Designing a nanobody against a Macrococcus iron chaperone

The target is an iron chaperone, or possibly one domain of it, from an unclassified Macrococcus. The site combines strand residues, flanking loops and the end of the chain.

Target sequence: MHKFDPFFDKLEDVNQLGKVQDLFEWVENTFPQLEREFKWNTPMYSDHGTFILGVSTAKAHISIAPENKTMERFKDKIEAAGYTQTAGLFKVKWKQEFDYNLLKEMIEYNIEDKKDVETFWRK

Starting nanobody: QVQLVESGGGLVQPGGRLRLSCAASGFTGEPDLTQWYRQSPGTERELVAAIAVGDWFIDYGDSVKGRFTISRDNAKTTVYLEMNSLKPEDTATYYCSAEQGDREYWGRGTQVTVSS

This is the structural model for those sequences.
């Protein structure tokens, strides 16, 4: 049983399900040290117990949440990739492609910046 | 001094509505997570609703899903719990909780009683 199965079960559209599964497979293949967390019915990845990346969905998009500090650091690159954003997340429309180079940079930044963080959330 | 203050509890008839407020002060910015919990006598405290910073996720307990809505005001200092279609089993003390970094804060609670 996949830890994220309750989240997958809510995605009735086959293409949406496939897109989300492709993202998670990419994350896990690229960063095998990350651990799956399923909290508040929401899929998340952690490293040594600290939050690295979260994913949620809406009718029109996938939301990717790397914490506010990372959103601020990558604000211009996220905009250049064509993604709308809030202070805490950016949105990838179902028909948009993931910018995997940008995702890699953001996750690498979080892993390094939080290497000494022992709490779930960044201080 | 960080504080969470709940308000909006009271006595209401079955099928009624209430709006709870959790006013936060003393935080530097929006908490990572704000939650509503409830507890009735003789039961364990249960999660009612949760809202993450920037609203990037929202979650509800199974027993309230579809009836309750958690939200945040534009100033991001108050979190609301809109409670619709209230039932006698919703009778409980409702607590606001917030997490920021390694710290967890709790309000003193507000009573909701659903009774004829």
């Amino acid at each position: 049983m996949h830890k994220f199965d309750p989240f997958f079960d809510k995605l009735e559209d086959v293409n949406q399900l496939g897109k989300v599964q492709d993202l998670f497979e990419w994350v896990e293949n690229t960063f095998p040290q990350l651990e799956r967390e399923f909290k508040w019915n929401t899929p998340m990845y952690s490293d040594h117990g600290t939050f690295i990346l979260g994913v949620s969905t809406a009718k029109a998009h996938i939301s990717i949440a790397p914490e506010n500090k990372t959103m601020e650091r990558f604000k211009d690159k996220i905009e250049a990739a064509g993604y709308t954003q809030t202070a805490g997340l950016f949105k990838v429309k179902w028909k948009q492609e993931f910018d995997y180079n940008l995702l890699k940079e953001m996750i690498e930044y979080n892993i390094e910046d939080k290497k000494d963080v022992e709490t779930f959330w960044r201080k | 001094q960080v504080q969470l203050v709940e308000s909006g509890g009271g006595l209401v008839q079955p099928g009624g509505r209430l709006r709870l407020s959790c006013a936060a002060s003393g935080f530097t910015g929006e908490p990572d997570l704000t939650q509503w919990y409830r507890q009735s006598p003789g039961t364990e405290r249960e999660l009612v609703a949760a809202i993450a910073v920037g609203d990037w996720f929202i979650d509800y307990g199974d027993s309230v899903k579809g009836r309750f809505t958690i939200s945040r005001d534009n100033a991001k200092t108050t979190v609301y719990l809109e409670m619709n279609s209230l039932k006698p089993e919703d009778t409980a003390t409702y607590y606001c909780s917030a997490e920021q970094g390694d710290r967890e804060y709790w309000g003193r609670g507000t009573q909701v009683t659903v009774s004829s």

Numbering runs sequentially along each chain, without an antibody scheme, and every substitution is in the binder. All structures and effects described here are computed, not measured.

The first candidate carries G29→S and Q35→L, both in CDR1. G29 has no steady contact, while Q35 hydrogen-bonds to the target's W40. The computed result is tighter binding, and both substitutions carry forward. S29 still makes no steady contact, L35 only grazes W40, and the binder's D32 no longer sits near the target's like-charged E67. Relief of that repulsion may help, though neither substitution can be credited alone.

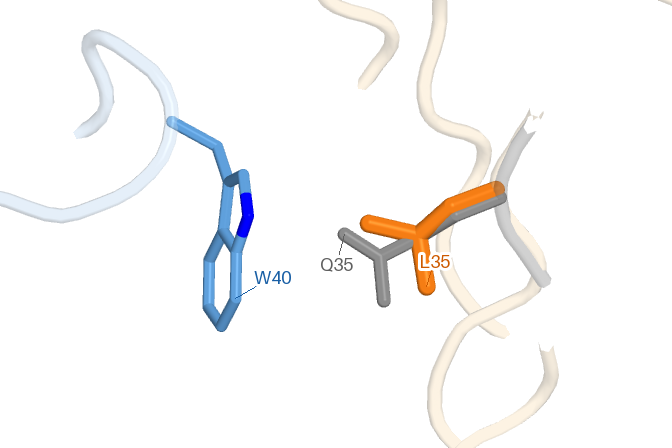
Q35→L beside the target's W40, with the old side chain gray, the new one orange and target residues blue. Here and below, any dashes link polar atoms that lie close in one sampled model; the discussion ignores those that don't recur across predictions.

Next come E99→A and Q100→L in CDR3. E99 hydrogen-bonds to the target's W121, and Q100 has no stable partner. With these included, the binder is expected to fall far behind the best design so far. No reliable placement emerges, perhaps because alanine cannot supply the hydrogen bond.

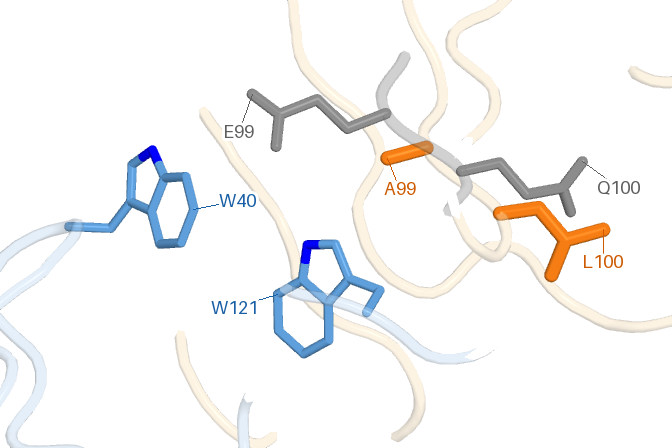
E99→A and Q100→L with the target's W40 and W121.

Another candidate combines L33→F, E99→G and G101→D. L33 rests on the target's W40, E99 bonds to its W121, and G101 brushes its residues 121 to 123. The prediction is greatly weakened binding, with no dependable pose. The glutamate is again missing, but a bulkier residue 33 could also interfere.

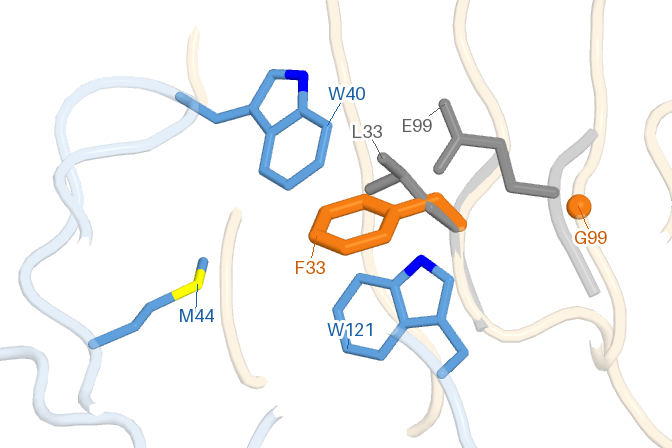
L33→F and E99→G, laid onto the earlier pose, with the target's W40, M44 and W121.

Now consider V53→R and F57→L in CDR2, with D102→N in CDR3. On the target, V53 skims N68, F57 covers W40, T42 and M44, and D102 touches T119 and forms a salt bridge with K123. Computed binding is much weaker. R53 packs against N68, but L57 misses M44 and the neutral N102 keeps only T119. These losses may outweigh the gains.

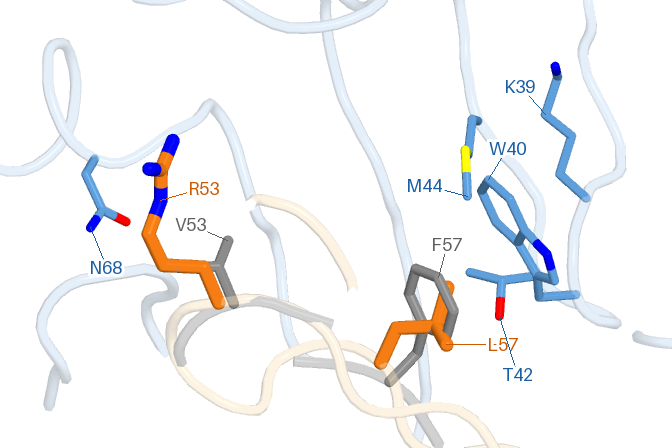
F57→L and V53→R with the target's W40, T42, M44 and N68.

L35→T and F57→W alter a light contact with the target's W40 and the packing across its W40, T42 and M44. A binder carrying both is predicted to underperform the best design so far by a wide margin. Its position is uncertain, so contacts cannot tell us whether polar threonine or bulky tryptophan is responsible.

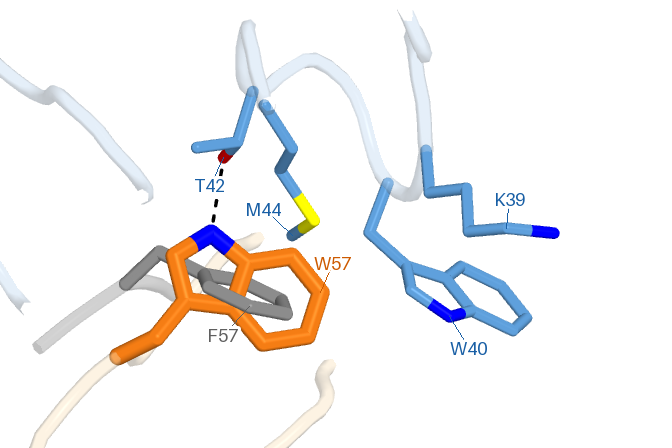
F57→W with the target's W40, T42 and M44.

The following candidate joins L35→T and F57→L, at those same contacts, with D102→R, at the salt bridge to the target's K123. Predicted binding drops sharply, and no convincing complex forms. Arginine might repel the lysine, although each of the other two substitutions has also appeared in a weakened candidate.

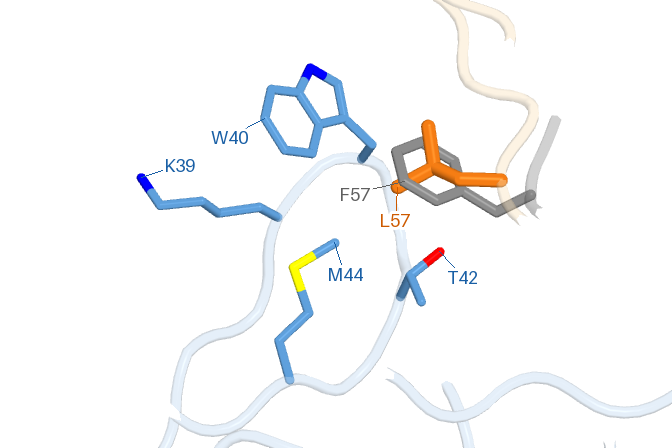
F57→L with the target's W40, T42 and M44.

L33→K and W56→S replace two hydrophobic residues. L33 lies on the target's W40, while W56, in CDR2, spreads over its T42, M44, F51, G54, A65 and L89 and makes a backbone hydrogen bond with its S56. The calculation gives far weaker binding and no trustworthy pose. Serine probably leaves that broad surface uncovered, and lysine may add the cost of burying a charge.

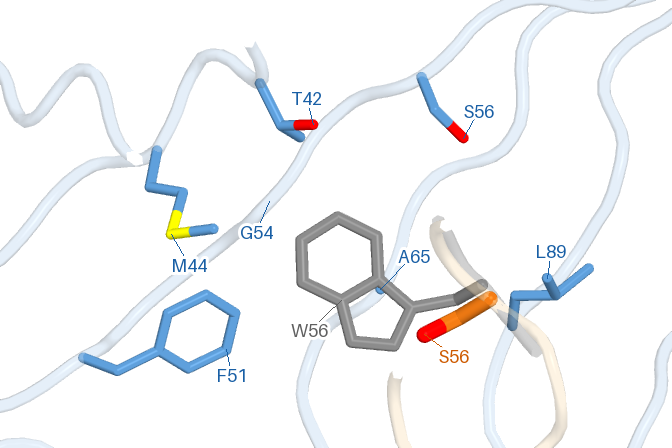
W56→S, laid onto the earlier pose, with the target's T42, M44, F51, A65 and L89.

L33→V, made alone, shortens the side chain resting on the target's W40. With it, the binder is expected to outbind the best design so far, so it is retained. V33 touches both W40 and W121 of the target, and the binder's L35, A50 and E99 now pack on W40 too. The compact valine seems to let its neighbors settle closer.

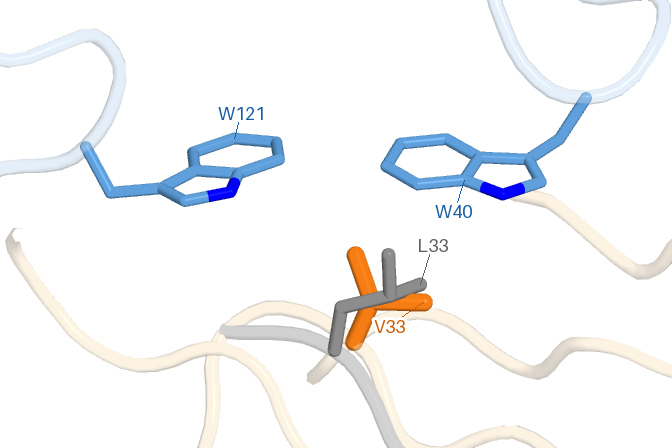
L33→V with the target's W40 and W121.

The next pair is V33→F and E99→M. Both old residues contact the target's W40 and W121, with E99 supplying the hydrogen bond. Modelled binding is severely weakened, and the binder finds no clear position. Phenylalanine may crowd the tryptophans, while methionine keeps roughly the reach of glutamate but lacks its carboxylate.

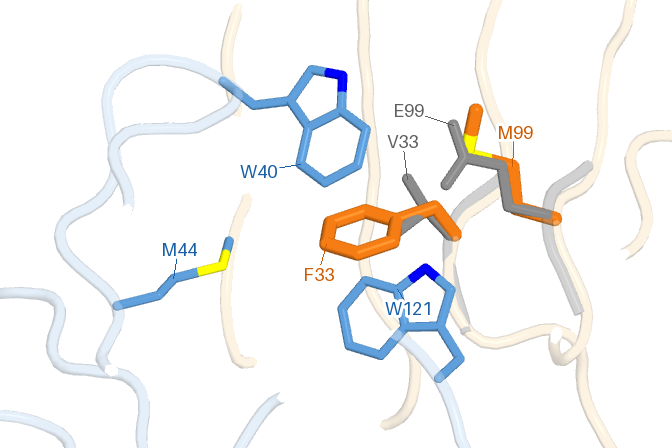
V33→F and E99→M, laid onto the earlier pose, with the target's W40, M44 and W121.

V53→S changes a residue in glancing contact with the target's N68. Computed binding is essentially unaltered, and valine stays. Serine has no steady contact, and the binder's W56 additionally touches the target's V55. Valine here apparently contributes little.

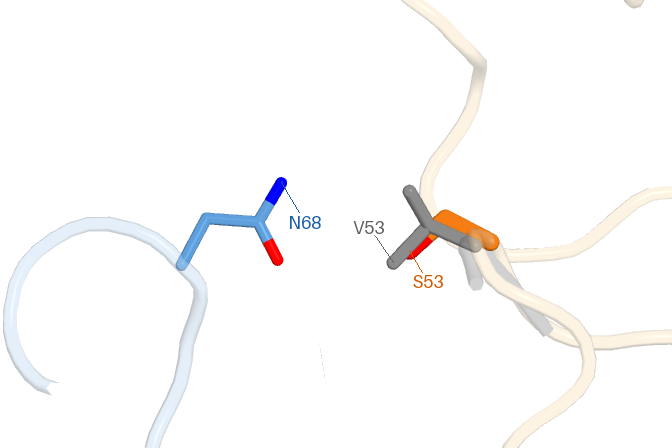
V53→S with the target's N68.

D32→F replaces a CDR1 aspartate lying against the target's W121. With this substitution the binder is predicted to trail the best design so far badly. F32 packs on both W121 and R122 of the target, so the contacts do not explain the decline. The ring may simply be too large for the position.

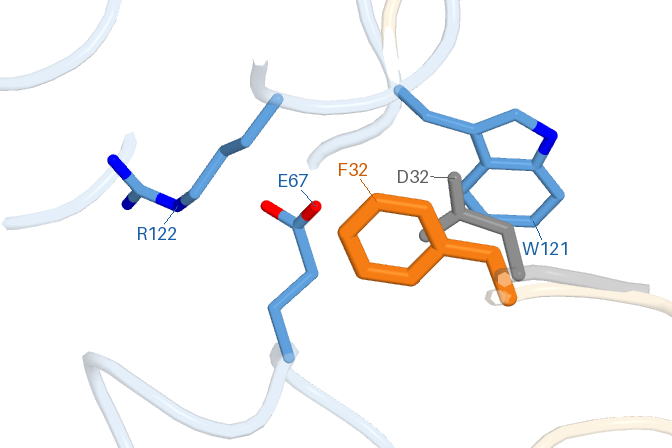
D32→F with the target's E67, W121 and R122.

Then come D32→Y, D59→K and G101→E. D32 touches the target's W121, D59 in CDR2 packs on its W40 and N41 and hydrogen-bonds to the latter, and G101 lightly meets its chain end. The forecast is much weaker binding, without a credible pose. Tyrosine resembles the phenylalanine just tried, but the charge reversal or the loss of glycine could also matter.

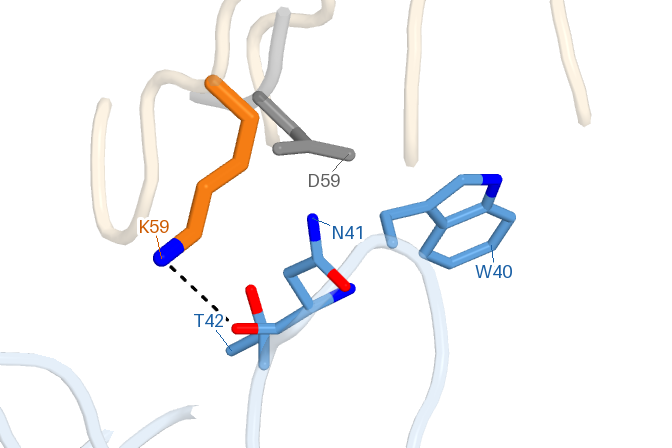
D59→K with the target's W40, N41 and T42.

Another candidate brings together D32→A, D55→E and F57→V. On the target, D32 contacts W121, D55 grazes L89, and F57 covers W40, T42 and M44. Binding is computed to be tighter, and all three are kept. A32 still meets W121, E55 reaches the target's T86, and V57 merely brushes the target's S56, with the binder's I58 lying where F57 was. The framework's Y37 and L47 engage W40, and the backbone of the binder's G54 bonds to T86, while a few contacts, including A50 on W40, lapse. The gain may come from this repacking, but no one substitution is isolated.

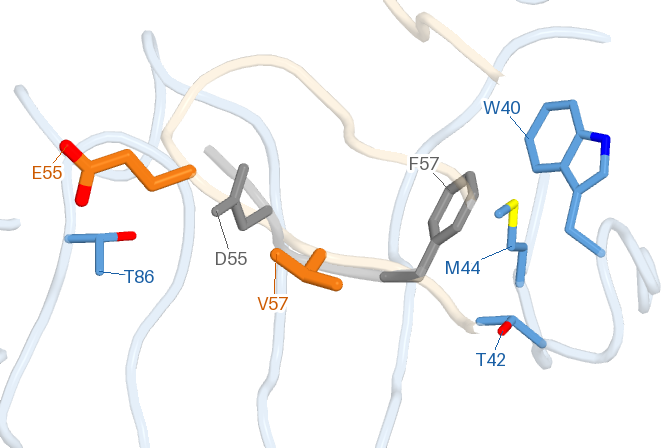
F57→V and D55→E with the target's W40, T42, M44 and T86.

G54→T, I58→Y and D59→Q all fall in CDR2. The binder's G54 makes backbone hydrogen bonds with the target's T86 and G88, I58 covers its W40, T42 and M44, and D59 bonds to its N41. Together they are expected to leave the binder far below the best design so far. The pose shifts. Y58 covers the same patch, T54 touches the target's N68 and G88, and Q59 gains several partners. However, the hydrogen bonds from the binder's residues 37, 54 and 99 disappear, which probably costs more than is gained.

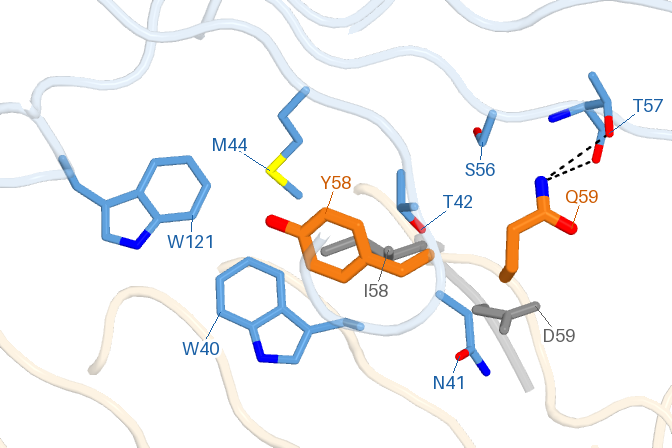
D59→Q and I58→Y with the target's W40, N41, T42, M44, S56 and T57.

V33→Y and G101→F introduce two rings. V33 packs on the target's W40 and W121, while G101 now pairs backbone to backbone with its W121 and R122. Predicted binding is greatly reduced, and no reliable arrangement appears. Either ring could obstruct a close approach.

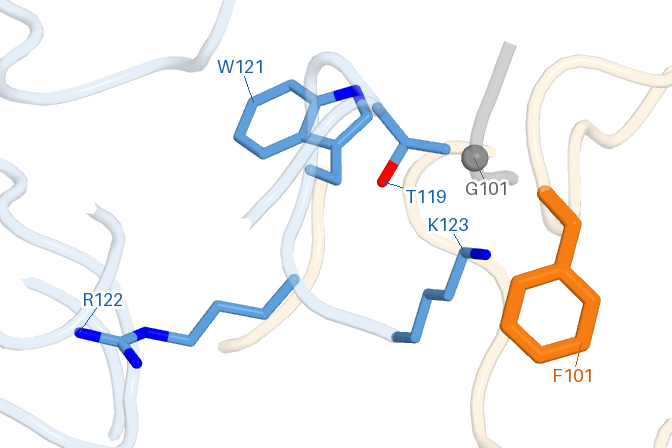
G101→F with the target's T119, W121, R122 and K123.

W56→L changes the residue spanning the target's T42, M44, F51, G54, A65 and L89. The computed outcome is much weaker binding. Leucine keeps several contacts and adds others, but loses M44 and F51, while the binder's Y37 and L47 release the target's W40. Hydrophobicity alone seems insufficient without the breadth of tryptophan.

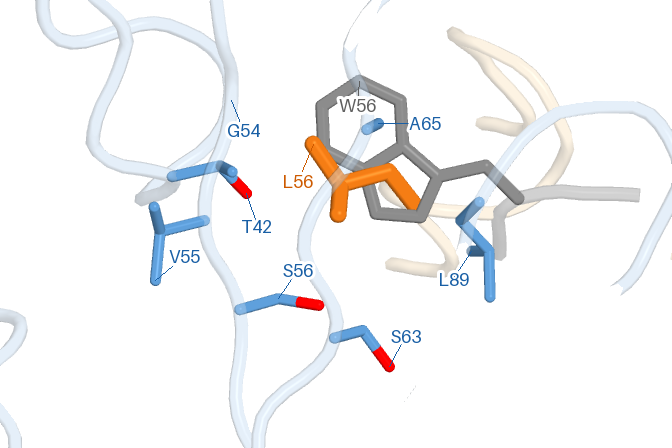
W56→L with the target's T42, G54, V55, S56, S63, A65 and L89.

The best design overall carries G29→S, D32→A, L33→V, Q35→L, D55→E and F57→V. It is predicted to bind far better than the start, with a confidently modelled interface.

Final sequence: QVQLVESGGGLVQPGGRLRLSCAASGFTSEPAVTLWYRQSPGTERELVAAIAVGEWVIDYGDSVKGRFTISRDNAKTTVYLEMNSLKPEDTATYYCSAEQGDREYWGRGTQVTVSS

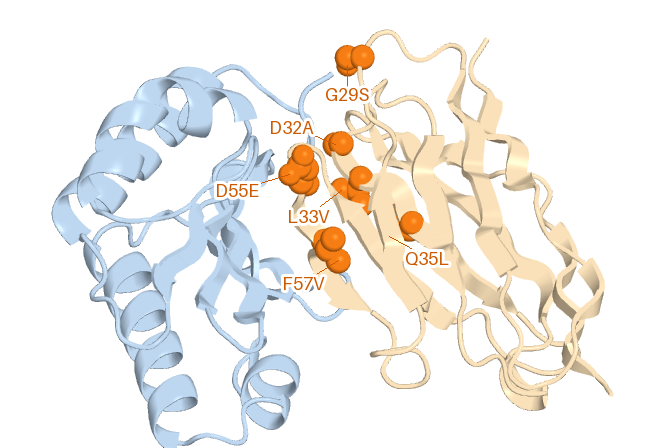
The final complex, with the target pale blue, the binder pale orange and side chains that differ from the start as orange spheres.

For this target, the predictions favor a tryptophan at binder position 56 across the strands, and aliphatic residues at 33, 35, 47 and 58 around the target's W40. Position 33 does best with compact valine, and 32 appears to suit a small side chain. Polar contacts complete the modelled interface, with the binder's Y37, D59, D62, E99 and D102 meeting the target's W40, N41, K10, W121 and F120 backbone, respectively. Glycines at binder positions 54 and 101 allow close backbone pairing.

The predictions argue most directly against phenylalanine at 32 and leucine at 56. Rings at 33 and replacements of E99 or either glycine also look unfavorable, though these were only tried alongside other substitutions.